Antibody mutations against a RelE/ParE family toxin, worked one variant at a time

The target is a type II toxin-antitoxin system RelE/ParE family toxin from Gammaproteobacteria.

Target sequence: MKPLAWRQAARRDVADAAVCYVDNADLRTGERFLDAVETALSYLGRHPAAGSPRYSVPLQIDGLRYWPLKGFPYLIFYVERDAHLDVWRVLHAQRDIPAWMG

Starting design, an antibody Fv and the first working design (VH, then VL, each numbered sequentially from 1): VH: QVQLVQSGAEVKKPGASVKVSCKASGYTSKVNIIHWVRQAPGQGLEWMGYILVSLGMEEYNQKFKDRVTMTRDTSTSTVYMELSSLRSEDTAVYYCARLGRSPPEQDYWGQGTLVTVSS VL: DVVMTQSPLSLPVTLGQPASISCRSSQSVLHSNGNTYLHWFQQRPGQSPRRLIYKVSNRDSGVPDRFSGSGSGTDFTLKISRVEAEDVGVYYCSQELTVPVTFGGGTKVEIK

Predicted starting complex, target first:
């Protein structure tokens, strides 16, 4: 199971999304979002190749994969490294992904 | 009701480190973001960073990068702020705060921890 | 960093009279979720800060209704309709949209 390395932008993405769910839905929904993130990253630590490589070529980021969060319209973007998972972003699926990854 | 109780005042020499604790009691949710804010004597408020307690994820004011570390111990409901390479300019009251959201609508602040850095 | 500029820096006021504090942000603090992350804090002498107003105009629980917040874009105002002796202290605006979280320089409210 590989440990996680969070990029600053990914940390901000998660905190921002959790706050948005609390503000626009309720506290319980924000908590469920954080649970989904934790569950997904635990799974990816065991199965780093599970994510889709669909954005790797368009964004010219070798090894970039994404994983959809269960129950939420968010995608986890990551790259597998030798010793860890490099978590790049956690973005809403309806965002302009190329614009937000730069 | 939520309370944040901080560790006691500290006197340190330049170059040392200080680790301030902030223990939460009462209800806390998984969406629990604890901020650290300091206030030098006679000065305003300066944000140092936050920790998202459930995931152990933190983000720091770049002014303090490499000098500040925030950690948590979920078994004791305690967060810590450690500031290293202390200077006299770091003399301040250090506050932990849960800056609440629409639900819940209240913020909660610790009582403050005076850290004095003197030669 | 988003710079928060308060005016005035010092505000002597007569008991029972209104007080008004301005805050300007160097850029918009409106989130794409529709919320404006502009908050107001009070610090009484010798005490920890306390949030009064969150997201421009929402009073925190237990905050007297003589406190109100307003504004949009980059210009925001905290008003106290009738100042009481317990309102003495320093008031800070803050933005929480972007890191680092930033505070205004403070407005010291005093009874004259």
């Amino acid at each position: 199971m590989k440990p996680l390395a969070w990029r600053q932008a990914a940390r901000r993405d998660v905190a921002d999304a959790a706050v948005c769910y609390v503000d626009n839905a309720d506290l319980r929904t924000g908590e469920r979002f954080l649970d989904a993130v934790e569950t997904a990253l635990s799974y990816l630590g065991r199965h780093p190749a599970a994510g889709s490589p669909r954005y790797s070529v368009p964004l010219q980021i070798d090894g970039l994969r994404y994983w959809p969060l269960k129950g939420f319209p968010y995608l986890i973007f990551y790259v597998e490294r030798d010793a860890h998972l490099d978590v790049w972003r956690v973005l809403h699926a309806q965002r302009d992904i190329p614009a937000w990854m730069g | 009701q939520v309370q944040l109780v901080q560790s006691g005042a500290e006197v340190k020499k330049p170059g040392a480190s200080v680790k301030v604790s902030c223990k939460a009691s009462g209800y806390t949710s998984k969406v629990n973001i604890i901020h650290w804010v300091r206030q030098a004597p006679g000065q305003g408020l300066e944000w140092m960073g936050y920790i998202l307690v459930s995931l152990g994820m933190e983000e720091y004011n770049q002014k303090f990068k490499d000098r500040v570390t925030m950690t948590r111990d979920t078994s004791t409901s305690t967060v810590y702020m450690e500031l290293s390479s202390l200077r006299s300019e770091d003399t301040a009251v250090y506050y932990c705060a849960r800056l609440g959201r629409s639900p819940p609508e209240q913020d909660y602040w610790g009582q403050g921890t005076l850290v004095t850095v003197s030669s | 960093d988003v710079v928060m500029t308060q005016s005035p820096l010092s505000l002597p006021v007569t008991l029972g009279q209104p007080a008004s504090i301005s805050c300007r942000s160097s850029q918009s603090v409106l989130h794409s979720n529709g919320n404006t992350y502009l908050h107001w804090f009070q610090q009484r002498p010798g005490q920890s800060p306390r949030r009064l107003i969150y997201k421009v105009s929402n009073r925190d629980s237990g905050v007297p209704d003589r406190f109100s917040g307003s504004g949009s874009g980059t210009d925001f105002t905290l008003k106290i309709s009738r100042v009481e002796a317990e309102d003495v202290g320093v008031y800070y605006c803050s933005q929480e949209l972007t890191v680092p979280v930033t505070f205004g320089g403070g407005t010291k409210v005093e009874i004259k």

Every structure here is a computed model, and every binding outcome is a score derived from such models, not a laboratory measurement.

1. Could VH R101->L together with VL H31->N give the binder a tighter hold on the target? No, the model predicts a far looser hold, and the working design stays as it is. R101, in CDR-H3, lies against target V19 and V22. H31, in CDR-L1, hydrogen-bonds to target D16 and also touches C20. The variant's placement on the target is too uncertain for its new contacts to be read. Leucine gives up arginine's charge and asparagine is smaller than histidine, which may weaken both spots, but the pair can't be separated.

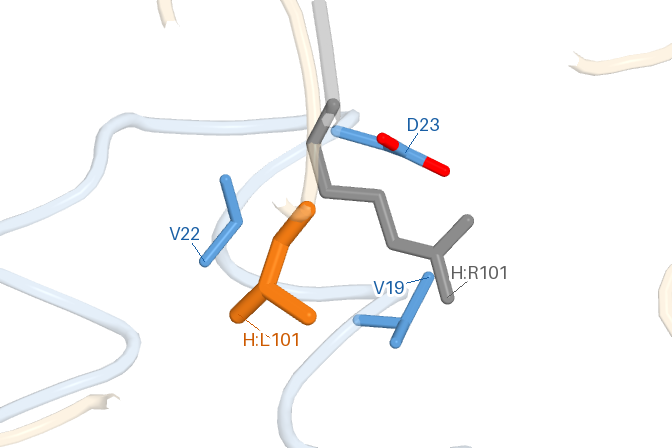
VH R101->L near target V19, V22 and D23, with the old side chain in gray, the new one in orange and the target's residues in blue. Dashes in these pictures mark polar contacts in a single prediction; a bond that most other predictions lack is treated as absent in the text.

2. Does combining VH L55->W with VH P104->L reduce binding to the target? Yes, it is predicted to reduce it greatly, so neither mutation is kept. L55, in CDR-H2, rests against target E38, while P104, in CDR-H3, has no steady contact with the target. Again the model can't place the variant reliably. The old contacts don't explain so large a drop, and nothing here shows which mutation is responsible.

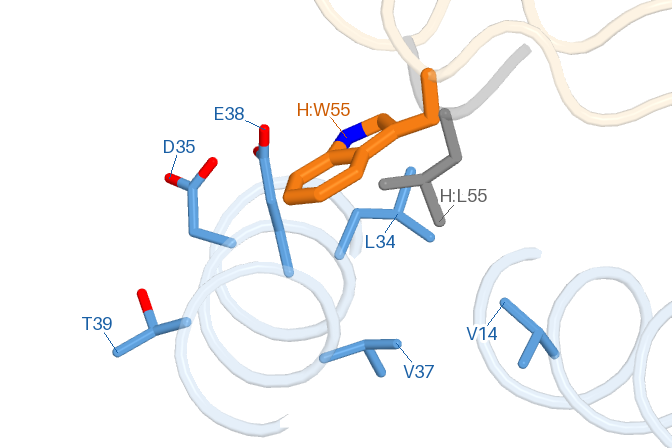
VH L55->W, laid onto the earlier design's pose, near target V14, L34, D35, V37, E38 and T39.

3. Should I expect VH L55->Y plus VH R101->W to boost binding? No, expect a steep decline, according to the prediction; the working design is unchanged. L55 starts against target E38, and R101 against V19 and V22. No dependable pose emerges, so the fate of those contacts is unknown. Tryptophan is large but lacks arginine's positive charge, which may matter beside a target surface carrying acids such as D16 and D23. The tyrosine at 55 could equally share the blame.

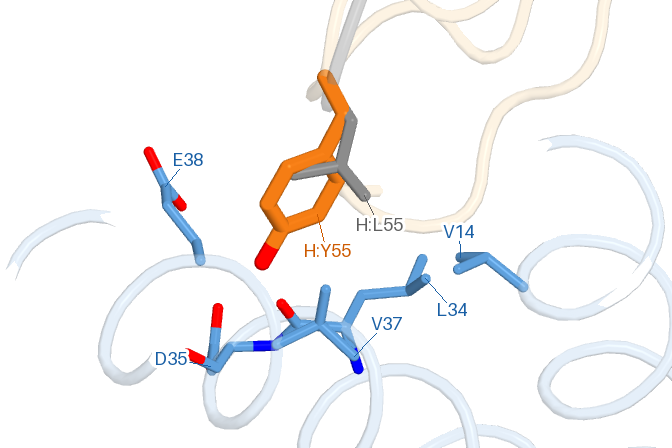
VH L55->Y, laid onto the earlier design's pose, near target V14, L34, D35, V37 and E38.

4. Could VL Y37->D give the binder a tighter hold on the target? No, a much looser hold is predicted, and Y37 stays. This tyrosine, in CDR-L1, lies against target V19 and D23 and hydrogen-bonds to D23. The variant has no trustworthy pose, but this mutation stands alone, so the predicted loss belongs to it. Aspartate removes the aromatic ring and sets a negative charge near the negative D23, a likely source of repulsion.

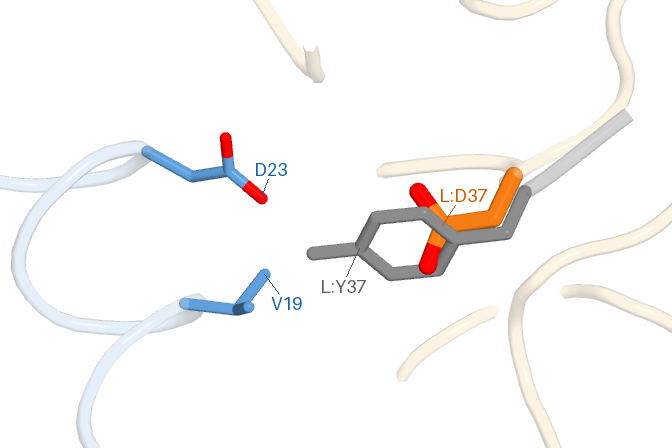
VL Y37->D, laid onto the earlier design's pose, near target V19 and D23.

5. Does pairing VH E59->D with VH P104->V reduce binding to the target? No, predicted binding improves, and both mutations enter the working design. In CDR-H2, D59 keeps everything E59 had: a hydrogen bond to target Q8, and contact and a salt bridge with R12. The shorter acid still carries the charge that R12 favors. In CDR-H3, V104 has no steady target contact, just like the proline before it. The contacts therefore don't explain the gain, and neither mutation can claim it.

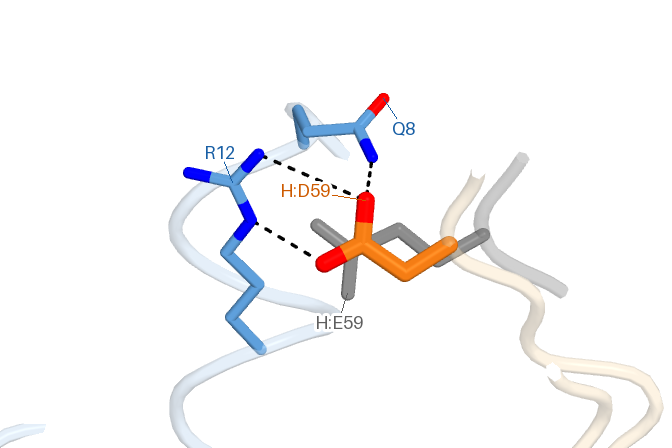
VH E59->D near target Q8 and R12.

6. Should I expect VH M57->F to boost binding? Yes, a boost is predicted, and F57 joins the working design. This CDR-H2 position sits against target W6, R11 and V14, and phenylalanine touches the same three residues as methionine did. The change is one of quality rather than of partners: a flat aromatic ring is probably a better match for W6 than a flexible methionine chain.

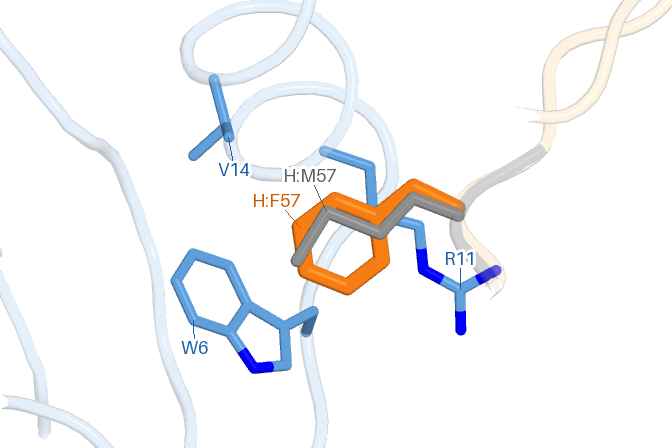
VH M57->F near target W6, R11 and V14.

7. Could VH S102->G give the binder a tighter hold on the target? No, the predicted hold stays similar, and S102 is retained. The serine, in CDR-H3, has no steady target contact, and glycine, with no side chain to offer, only grazes D23. Elsewhere the changes run both ways. VH I33 gains contact with target V19 and VL H31 a hydrogen bond to D16, while VH S29 loses L27 and VL Y37 loses its packing against D23. These shifts may roughly cancel.

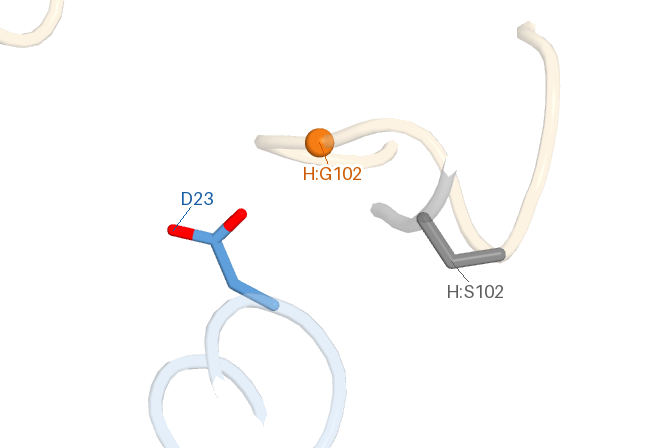
VH S102->G near target D23, with the old binder laid onto the new pose.

8. Does the combination of VH L55->W and VH E105->L reduce binding to the target? No, it is predicted to increase it, and both mutations are carried forward. W55, in CDR-H2, now nestles among target W6, V14, L34 and V37, where L55 had touched only E38. L105, in CDR-H3, rests on V22 and L27, where E105 had only a faint contact with L27. VH Y27 also gains L27, S102 gains D23 and V104 gains V22, while K30 loses its packing against E31, L34 and D35. Swapping an acid for a greasy side chain beside V22 and L27 makes chemical sense, as does a large aromatic at 55, but the gain belongs to the pair.

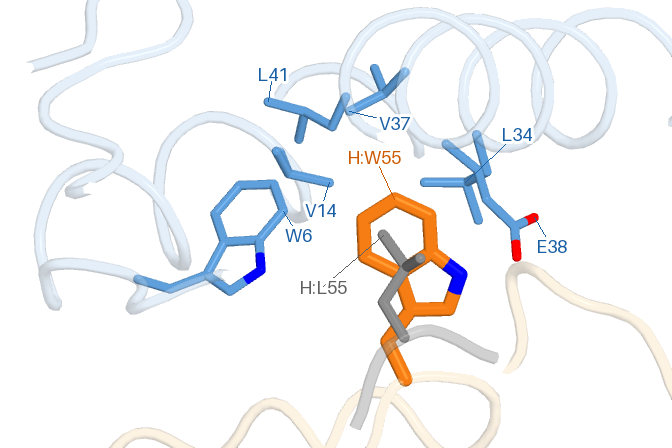
VH L55->W near target W6, V14, L34, V37, E38 and L41.

9. Should I expect VH K30->R, VH F57->I and VL H31->Q together to boost binding? No, expect a large decline by the model's estimate, and all three are dropped. R30, in CDR-H1, looks good by itself: it keeps the salt bridge with target D35, adds one with E38, and its backbone hydrogen-bonds to E31. But I57 touches R11 and no longer W6, and Q31 loses H31's hydrogen bond to D16 and its contact with C20. VH R101 also loses its salt bridge with D16, V104 its contact with V22, and VL Y37 its hydrogen bond to D23. W55 gains E38 and I33 gains V19, which evidently isn't enough. Isoleucine lacks the ring that suits W6, though three mutations share this result.

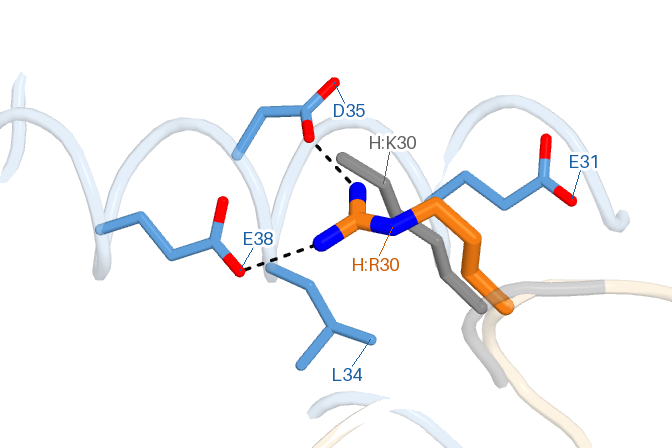
VH K30->R near target E31, L34, D35 and E38.

10. Could VH N32->D, VH E58->T and VL S32->G together give the binder a tighter hold on the target? Yes, a tighter hold is predicted, and all three join the working design. D32, in CDR-H1, has no steady target contact, as with N32. T58, in CDR-H2, keeps the backbone hydrogen bond to target Q8 but gives up E58's salt bridge with R11. G32, in CDR-L1, loses only a faint contact with R95. Around them, VH K30 gains packing against E31 and L34 and I33 gains V19, while S102 loses D23. The regained packing may help, but the contacts don't show which mutation brings it.

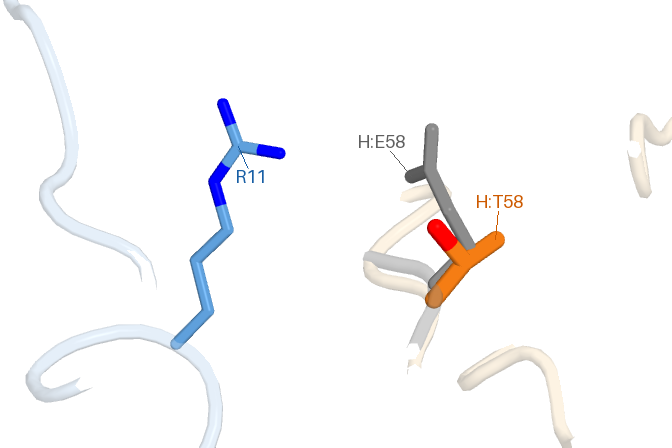
VH E58->T near target R11.

11. Does VH V31->L reduce binding to the target? Yes, a large reduction is predicted, and V31 stays. This CDR-H1 valine sits against target V22, G30 and E31. Leucine keeps all three and adds L27 and L34, so counting neighbors would suggest the opposite result. The likeliest reading is that the space is already well filled and the larger side chain crowds it, although the contacts alone don't prove this.

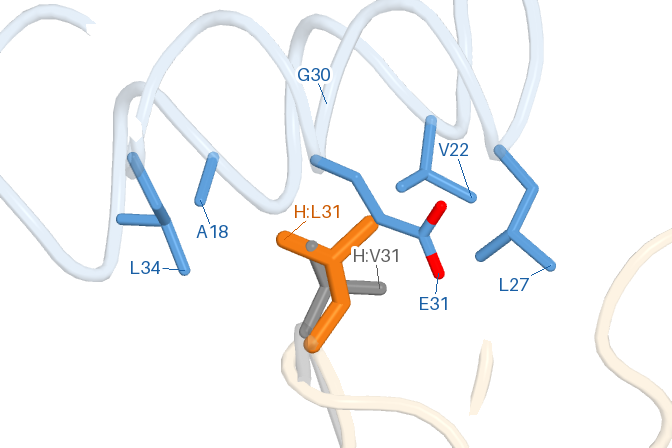
VH V31->L near target A18, V22, L27, G30, E31 and L34.

12. Should I expect VH F57->D with VH R101->Y to boost binding? No, expect a sharp decline in the prediction, and both are set aside. D57 forms a salt bridge with target R11 but loses F57's contacts with W6 and V14. Y101 has no steady contact, whereas R101 held a salt bridge with D16 and touched V19 and D23. The whole pose shifts. T58 and D59 pick up R11 and W55 picks up E38, while K30 loses L34, I33 loses V19 and Y50 loses A15. One new charge pair probably can't replace an aromatic contact and an existing salt bridge, but the two mutations aren't separable.

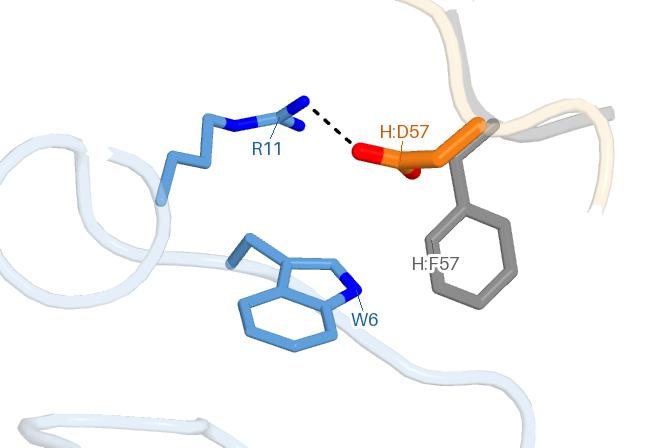
VH F57->D near target W6 and R11, with the old binder laid onto the new pose.

13. Could VH Y50->I give the binder a tighter hold on the target? No, a far looser hold is predicted, and Y50 remains. This CDR-H2 tyrosine lies against target A15, and isoleucine finds no steady contact there. VH R101 also loses its packing against D23 and L105 its contact with L27. Isoleucine is smaller and has no ring, so it may simply fail to fill the space. As the only mutation, it accounts for the whole predicted drop.

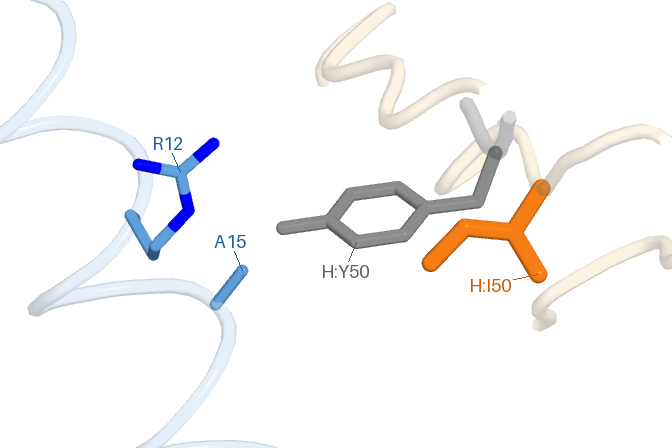
VH Y50->I near target R12 and A15.

14. Does changing VH S29->T and VH V31->S together reduce binding to the target? Yes, it is predicted to reduce it, and the working design holds its place. T29 still rests on target L27 and now on E31, but S29's hydrogen bond to E31 is gone. S31 has only light contact with A18, V22, L27, G30 and L34, where V31 was firmly seated. VH K30 gains a backbone hydrogen bond to E31 and S102 gains D23, while V104 loses V22. A small polar serine is probably a poor fit for a mostly greasy spot, though T29 may contribute.

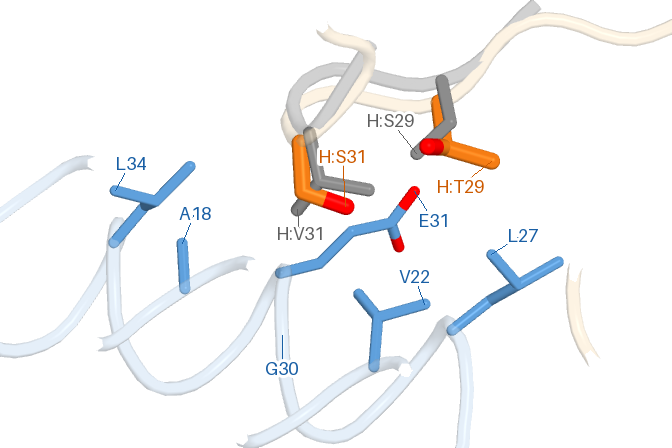
VH S29->T and V31->S near target A18, V22, L27, G30, E31 and L34.

15. Should I expect VH V104->I to boost binding? No, expect essentially no change in the prediction, and V104 is kept. The CDR-H3 valine rests on target V22. Isoleucine spreads faint contact over V22, D23, A25, D26 and L27 without settling firmly on any of them. The two side chains are both greasy and close in size, which fits so small an effect.

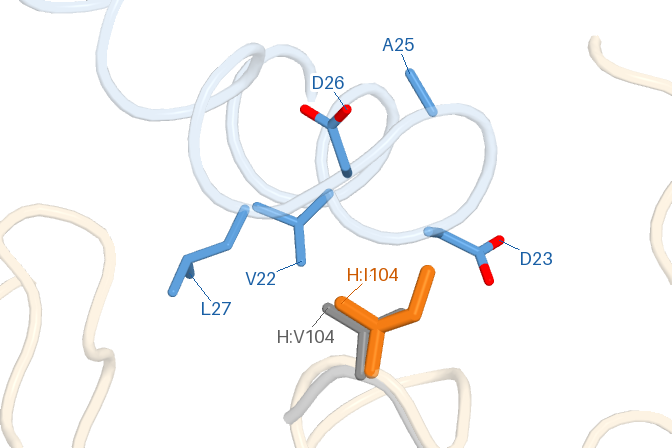
VH V104->I near target V22, D23, A25, D26 and L27.

16. Could VH D59->N and VL N35->I together give the binder a tighter hold on the target? No, a much looser hold is predicted, and neither is adopted. N59 loses the salt bridge with target R12 and only skims Q8 and R12. In CDR-L1, I35 loses N35's hydrogen bonds to D23 and N24, and neighboring VL Y37 loses its own to D23. Asparagine has no charge to offer R12 and isoleucine's side chain can't hydrogen-bond, so both changes plausibly hurt, in unknown proportion.

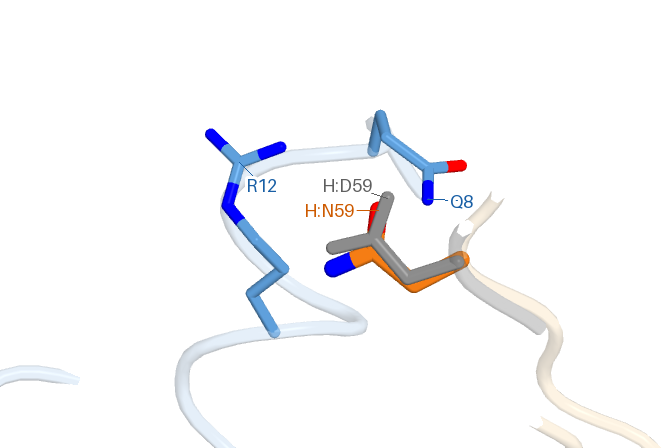
VH D59->N near target Q8 and R12.

17. Does joining VH F57->I to VH S102->K reduce binding to the target? Yes, a large reduction is predicted, and both are rejected. I57 keeps target R11 but loses W6 and V14. K102 does find partners, lying against D23 and hydrogen-bonding through its side chain to the backbone of A25. K30 gains a salt bridge with E38, and W55 touches E38. Against that, R101 loses its salt bridge with D16, and V104 and L105 both lose V22. Losing the ring beside W6 is a plausible cost, but the lysine may also disturb its surroundings.

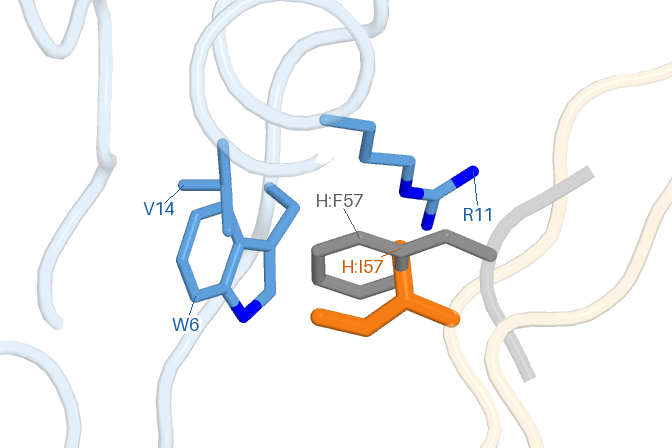
VH F57->I near target W6, R11 and V14.

18. Should I expect VH S29->A with VH S54->V to boost binding? No, expect a decline, the model suggests, and the working design stands. A29 keeps its contact with target L27 but can't make S29's side-chain hydrogen bond to E31. V54, in CDR-H2, has the same faint contact with L34 that S54 had. VH K30 gains a backbone hydrogen bond to E31, without rescuing the prediction. The lost polar contact at 29 is the clearest visible cost, though V54 can't be excluded.

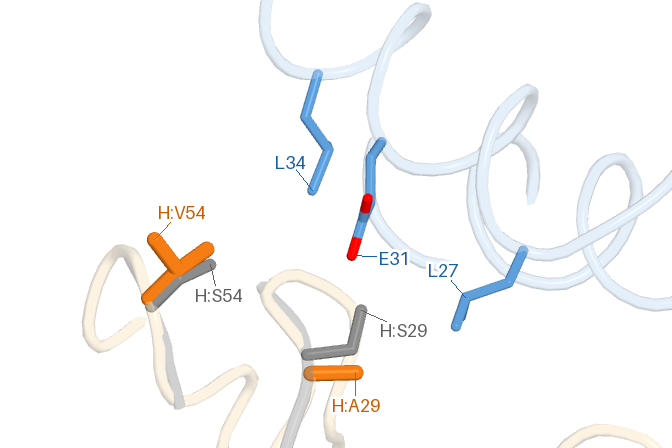
VH S29->A and S54->V near target L27, E31 and L34.

The overall best is therefore the working design reached with N32->D, E58->T and VL S32->G, predicted to bind far better than the starting design.

Final design (VH, then VL): VH: QVQLVQSGAEVKKPGASVKVSCKASGYTSKVDIIHWVRQAPGQGLEWMGYILVSWGFTDYNQKFKDRVTMTRDTSTSTVYMELSSLRSEDTAVYYCARLGRSPVLQDYWGQGTLVTVSS VL: DVVMTQSPLSLPVTLGQPASISCRSSQSVLHGNGNTYLHWFQQRPGQSPRRLIYKVSNRDSGVPDRFSGSGSGTDFTLKISRVEAEDVGVYYCSQELTVPVTFGGGTKVEIK

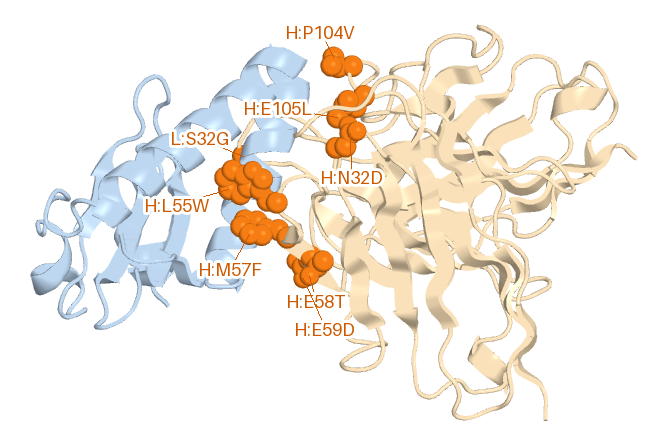
The whole final complex, with the target in pale blue, the binder in pale orange and the side chains that differ from the start as orange spheres.

What does this target want from a binder? The predictions favor greasy side chains of the right shape, ringed by charges that answer the target's own. At VH 57, they favor an aromatic beside target W6: phenylalanine beats methionine on its own, while isoleucine and aspartate appear only in combinations that fare far worse. VH 50 wants its tyrosine, and VH 31 wants valine, since leucine alone is much worse and serine, alongside another change, is worse.

Tryptophan at VH 55 reaches W6, V14, L34 and V37 in the best design, but it did well only with E105->L and failed in an earlier combination, so its surroundings matter. Leucine at VH 105 suits V22 and L27, with the same shared credit. VH 104 accepts valine or isoleucine about equally.

For charge, keep a positive residue at VH 101 for D16; leucine, tryptophan and tyrosine all sit in failed pairs. Lysine at VH 30 pairs with D35 and lysine at VL 55 with D23, though the latter was never varied. An acid at VH 59 answers R12. In contrast, the salt bridge from VH 58 to R11 seems dispensable, at least in the combination that dropped it.

For polar contacts, serine at VH 29 reaches E31, and VL N35 and Y37 reach D23. Avoid an acid at VL 37, and be wary of trading away these hydrogen bonds. Above all, don't judge a mutation by its number of neighbors: V31->L gained contacts and was still predicted to be much worse.